The target was the adenylate kinase isoenzyme 6 homolog from Wallemia: MSKRNLPNILITGTPGTGKTTLSQSILESLNRASDQQNQFKHISIGDLVKQKDLHNGYNNEWQCYDVDDDKILDELESTIESGGNILDWHCSEIFPENWLDLVIVLRCDHQVLYQRLEDRGYKSEKIQENNDAEIFGECLHEALEAFPNPGQVVELQSEEIENLESNLERFTLWLDNWKSNNS

The starting binder was a nanobody (VHH) of 122 residues: QVQLQESGGGLVQPGGSLRLSCSASGSLSSLRVVGWYRQALGKQRELVANIWNDGITMYIDSVKGRFTISRDNAKNMVYLQMNSLKPEDTAVYFCNAASFDRRYHRVIANYWGQGTQVTVSS

The site centred on a largely helical stretch of the target from E129 to E145, where hydrophobic I135, F136, L140 and L144 lay among H141 and several acidic residues. The binder met it with CDR2, CDR3 and part of the framework, and CDR3 also reached target W62, C64, H90 and E93. Numbering is sequential along each chain and follows no antibody scheme. All structures and outcomes here were computed, and remain predictions untested by experiment.

## Trial 1: R106K

Binder R106, in CDR3, rested against target W62 and was replaced with lysine. Predicted binding was essentially unchanged, so the starting design remained the reference, the best so far and the basis for the next trial. Lysine touched target W62 and E129, suggesting that either long, positive side chain could serve here.

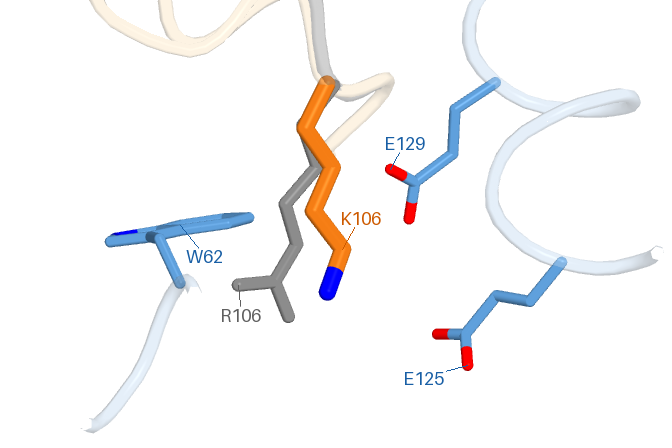
R106K, with the old side chain in gray, the new one in orange, and target W62, E125 and E129 in blue. Here and below, any dashes link polar atoms that lie close in one sampled model; only those that persist from model to model count as bonds in the text.

## Trial 2: R102L

Leucine replaced CDR3 residue R102, which formed salt bridges with target E93, E138 and E145, touched E142 and hydrogen-bonded to H141. Computed binding went down sharply. The model gave no reliable placement for the variant, but leucine cannot pair with glutamates, and losing the positive charge at this acidic cluster was the likely cost.

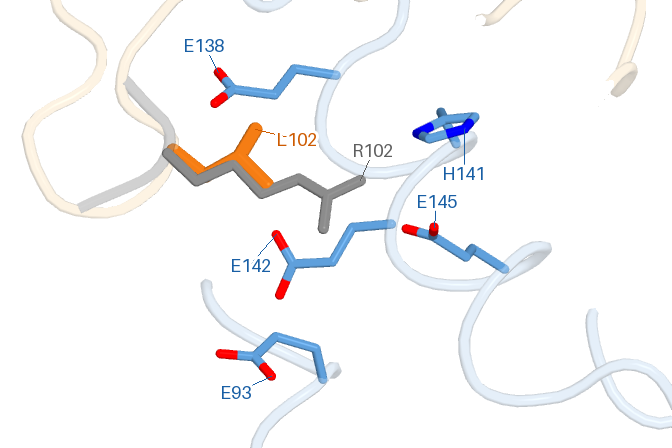
R102L among target E93, E138, H141, E142 and E145.

## Trial 3: A98D

Binder A98, in CDR3, lay against target F136 and was changed to aspartate. The replacement was predicted to destabilize the complex greatly. Its new contacts could not be established, though burying a carboxylate against an aromatic ring, near acidic target E138, would plausibly be expensive.

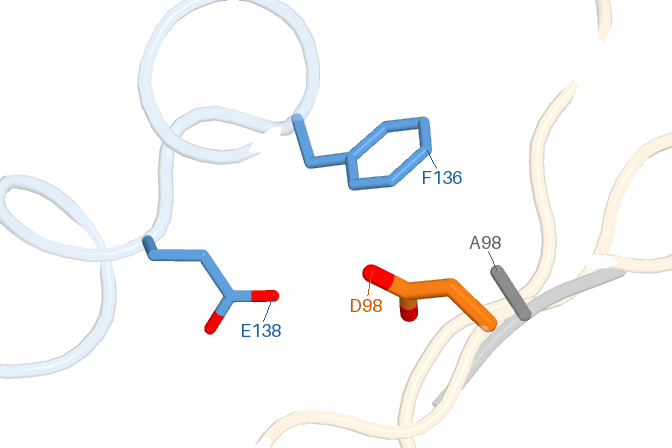
A98D beside target F136 and E138.

## Trial 4: I56L

In CDR2, I56 contacted target H141 and L144 and was exchanged for its isomer, leucine. Predicted binding was weaker. The bound geometry was uncertain, but with size and hydrophobicity nearly constant, the position of the side-chain branch probably mattered.

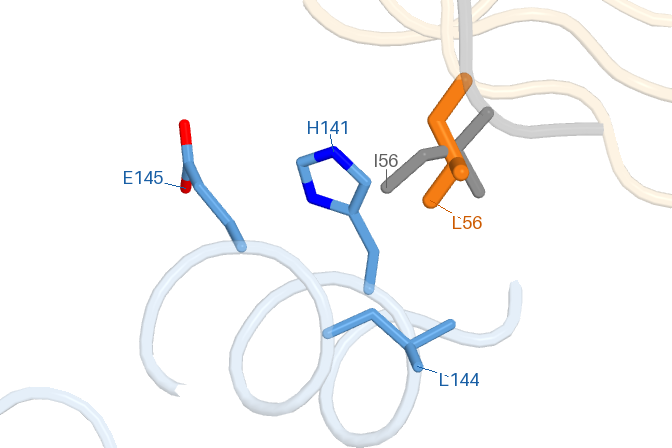
I56L with target H141, L144 and E145.

## Trial 5: M58I

Isoleucine replaced M58, a CDR2 residue lying across target G137, L140 and H141. The change was predicted to stabilize the complex, and this design became the reference. I58 kept the contacts with L140 and H141 but left G137, while binder Q44 traded a hydrogen bond to target Q111 for contact with H110. A less flexible hydrophobic side chain may have fitted this helix face at a lower cost in freedom of motion.

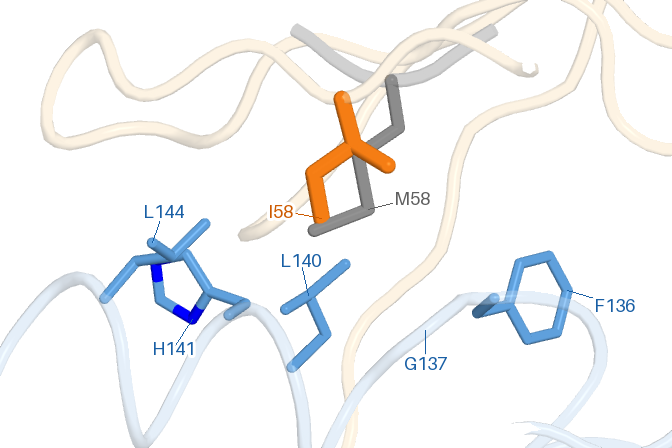
M58I near target F136, G137, L140, H141 and L144.

## Trial 6: F100A

The ring of F100, in CDR3, touched target F136 and E138 and was cut back to alanine. Computed binding went down. Alanine made no persistent target contact. Among other shifts, binder R32 gained a salt bridge to target E138, while binder R102 lost its hydrogen bond to H141. The rearrangement apparently did not make up for the missing ring.

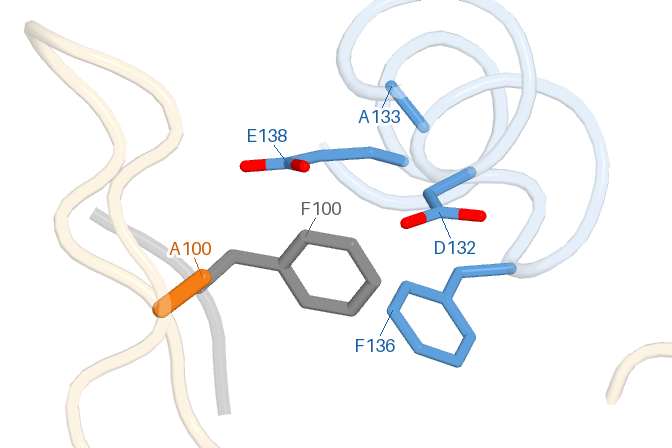
F100A with target D132, A133, F136 and E138.

## Trial 7: D101N

Binder D101, in CDR3, had no lasting contact with the target and was replaced with asparagine. Predicted binding was much stronger, and D101N joined M58I in the reference. N101 settled against target W62, binder R106 gained a hydrogen bond to the W62 backbone, and binder W112 reached target F136, although binder R102 lost its bond to H141. Removing a negative charge while keeping nearly the same shape probably let the loop sit more comfortably on this acidic surface.

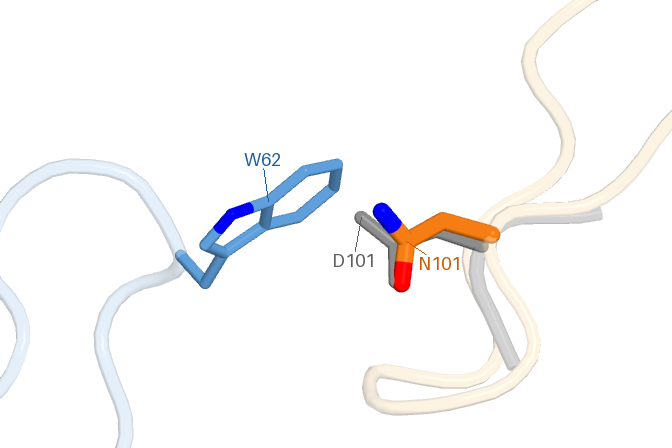
D101N next to target W62.

## Trial 8: L31F

Phenylalanine replaced L31, a CDR1 residue that did not engage the target. The calculation favored the change, and it was carried into the reference. F31 made no regular target contact either, so the contacts did not explain the gain. An effect on the binder's own loop packing was one possibility.

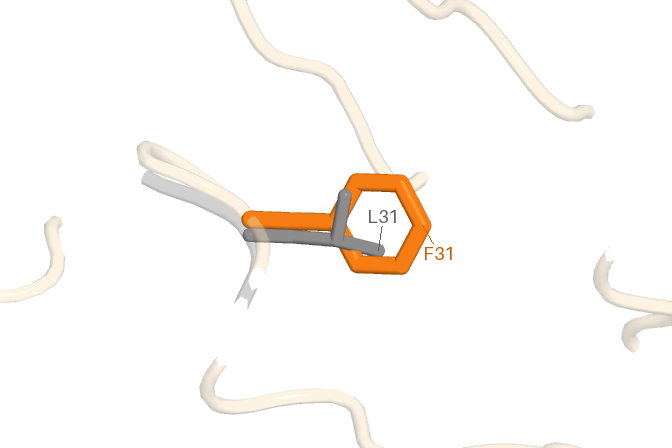
L31F, with no target residue close enough to be drawn.

## Trial 9: N53S

N53, in CDR2, had no consistent partner on the target and was shortened to serine. The replacement was predicted to be harmless, but brought no gain and was not kept. Serine also stayed off the target. Binder F100 lost its contact with target E138, which hinted that this particular contact was dispensable.

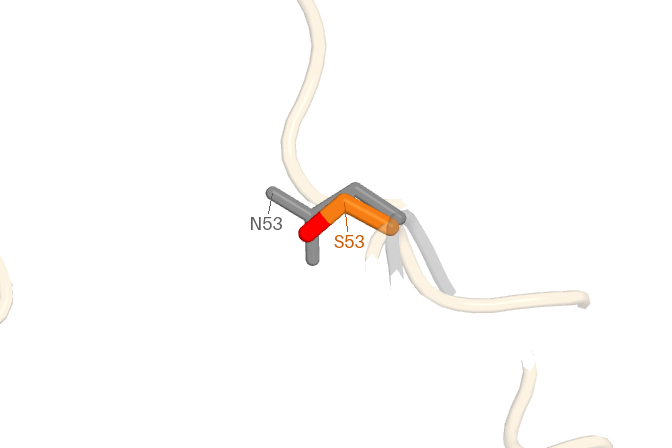
N53S, with no target residue within drawing range.

## Trial 10: S99V

Valine replaced S99, which lay between A98 and F100 in CDR3 without a stable target contact of its own. Computed binding fell steeply. V99 made no such contact either, leaving the loss unexplained at the interface. A bulkier, branched side chain without a hydroxyl may have disturbed the conformation of the loop.

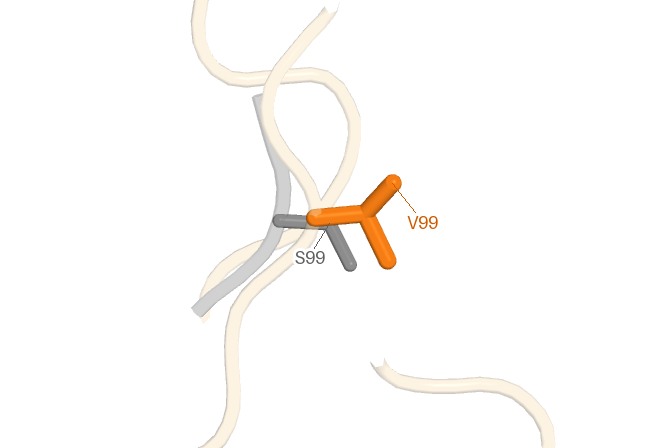
S99V, with no target residue near enough to appear.

## Trial 11: S29A

S29, in CDR1, made no sustained contact with the target and was changed to alanine. Predicted binding stayed about level, and the reference was retained. Alanine likewise found no target partner, so the hydroxyl seemed to contribute little.

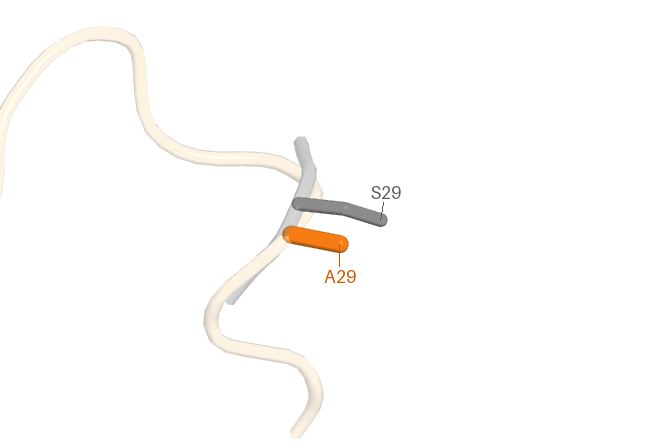
S29A, too far from the target for any of its residues to be shown.

## Trial 12: W52Y

Binder W52, in CDR2, leaned on target E138 and H141 and was replaced with tyrosine. The calculation strongly disfavored this. Y52 kept the H141 contact and hydrogen-bonded to the backbone of target F136, but no longer touched E138. Binder H105 also lost its hydrogen bond and packing with E138, and binder Q44 left target H110. New contacts from binder F100 and R102 did not compensate, suggesting that the broad indole ring supported a better arrangement around E138.

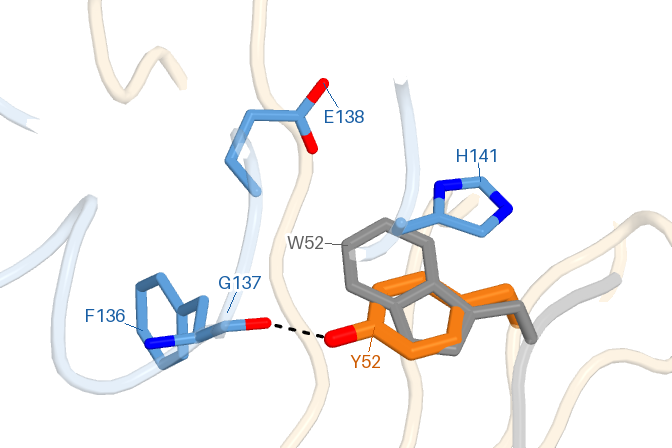
W52Y beside target F136, G137, E138 and H141.

## Trial 13: A98S

Serine replaced A98, the CDR3 alanine resting on target F136. Computed binding hardly moved, and alanine was retained. Serine only grazed F136, and binder V107 lost contact with target D132. Together with A98D, this suggested that the position tolerated a small polar group but not a larger, negatively charged one.

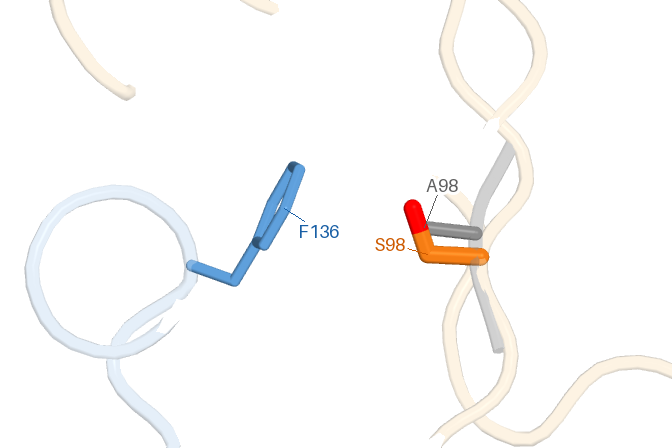
A98S next to target F136.

## Trial 14: F100K

CDR3 residue F100, which in the current reference touched target E138, was changed to lysine. The replacement was predicted to be very harmful. No dependable bound arrangement emerged. Although lysine might in principle pair with E138, its charge was apparently no substitute for a rigid, hydrophobic ring.

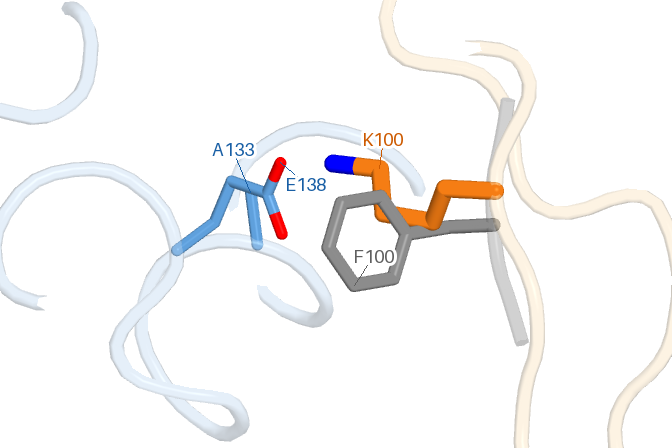
F100K with target A133 and E138.

## Trial 15: F100D

The same binder F100, lying against target E138, was replaced with aspartate. Predicted binding was much weaker. D100 put its negative charge close to that of E138, binder H105 lost its hold on E138, and binder Q44 parted from target H110. Repulsion probably contributed, but since alanine and lysine were also disfavored, the shared problem seemed to be loss of the ring, with either charge adding to the cost.

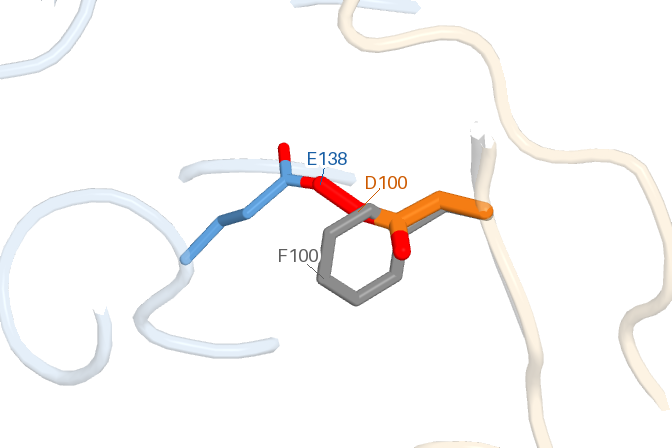
F100D beside target E138.

## Trial 16: Y104F

Y104, in CDR3, hydrogen-bonded to target N59 and D66 and lay against W62 and C64; replacement with phenylalanine removed its hydroxyl. The change was predicted to be neutral and was not adopted. F104 kept only the W62 contact. The hydrogen bonds therefore seemed to add little net stability, perhaps because water could satisfy the same groups.

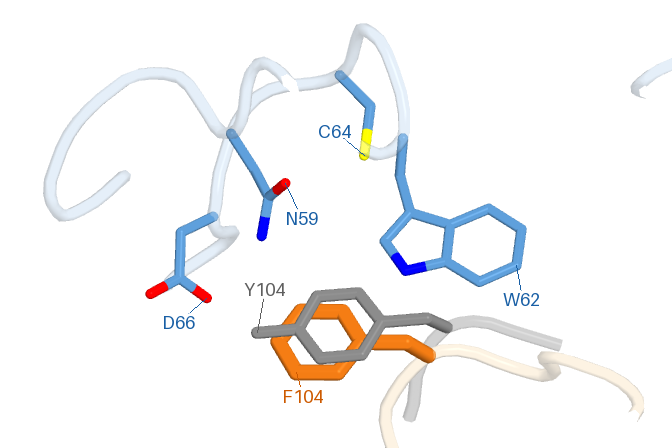
Y104F among target N59, W62, C64 and D66.

## Trial 17: Y104R

Arginine replaced binder Y104, whose target partners were again N59, W62, C64 and D66. This was predicted to destabilize the complex severely. R104 touched only W62, and binder N101 lost its own contact with that residue. Since phenylalanine had given up the same direct contacts without penalty, the aromatic ring was probably what mattered, possibly by organizing the loop around W62.

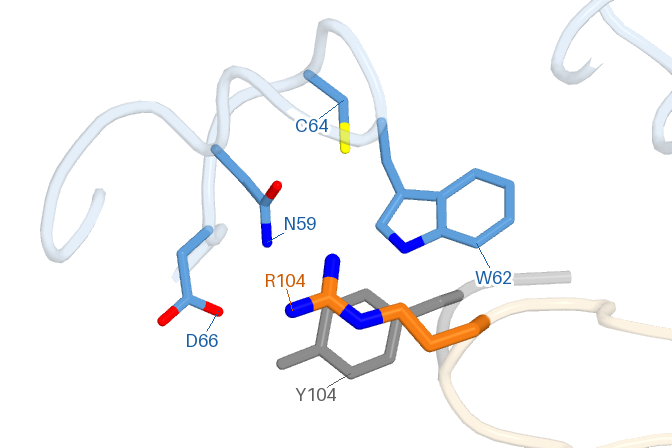
Y104R with target N59, W62, C64 and D66.

## The resulting design

The best design was the reference from trial 8, carrying L31F, M58I and D101N: QVQLQESGGGLVQPGGSLRLSCSASGSLSSFRVVGWYRQALGKQRELVANIWNDGITIYIDSVKGRFTISRDNAKNMVYLQMNSLKPEDTAVYFCNAASFNRRYHRVIANYWGQGTQVTVSS

Its predicted binding was much stronger than that of the starting nanobody, and its interface was modelled with confidence.

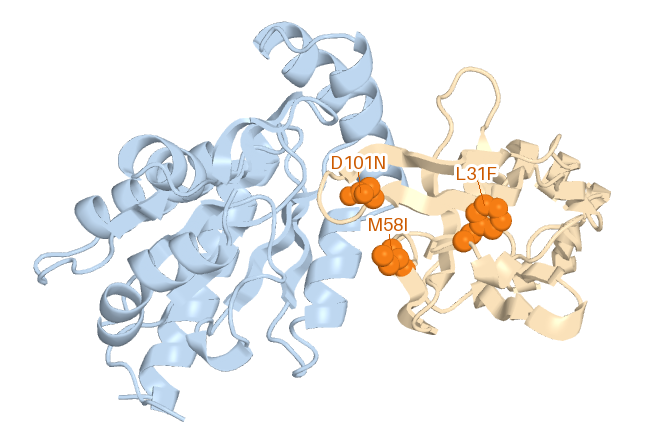
The whole final complex, with the target in pale blue, the binder in pale orange, and the side chains that differ from the start as orange spheres.

## What the target wants

On the helical face, the predictions favored hydrophobic side chains of particular shapes in CDR2: W52 against target E138 and H141, I56 against H141 and L144, and I58 against L140 and H141. Target F136 was met by a small, uncharged residue at binder position 98, along with binder Y37 and N50, neither of which was varied.

In CDR3, they favored arginine at 102, paired with target E93 and E145, phenylalanine at 100, neutral asparagine over aspartate at 101, and an aromatic ring at 104 against target W62. The final model also placed salt bridges from binder R103 to target D69 and from binder R106 to target E129, and a hydrogen bond from binder H105 to target E138. Away from direct contact, the calculation preferred phenylalanine to leucine at binder position 31 and serine to valine at 99.

The predictions argued against aspartate at binder positions 98, 100 and 101, and against trading the rings at 100 and 104 for positive charges, even on so acidic a site. Conservative-looking replacements also called for care, since both W52Y and I56L lowered computed binding.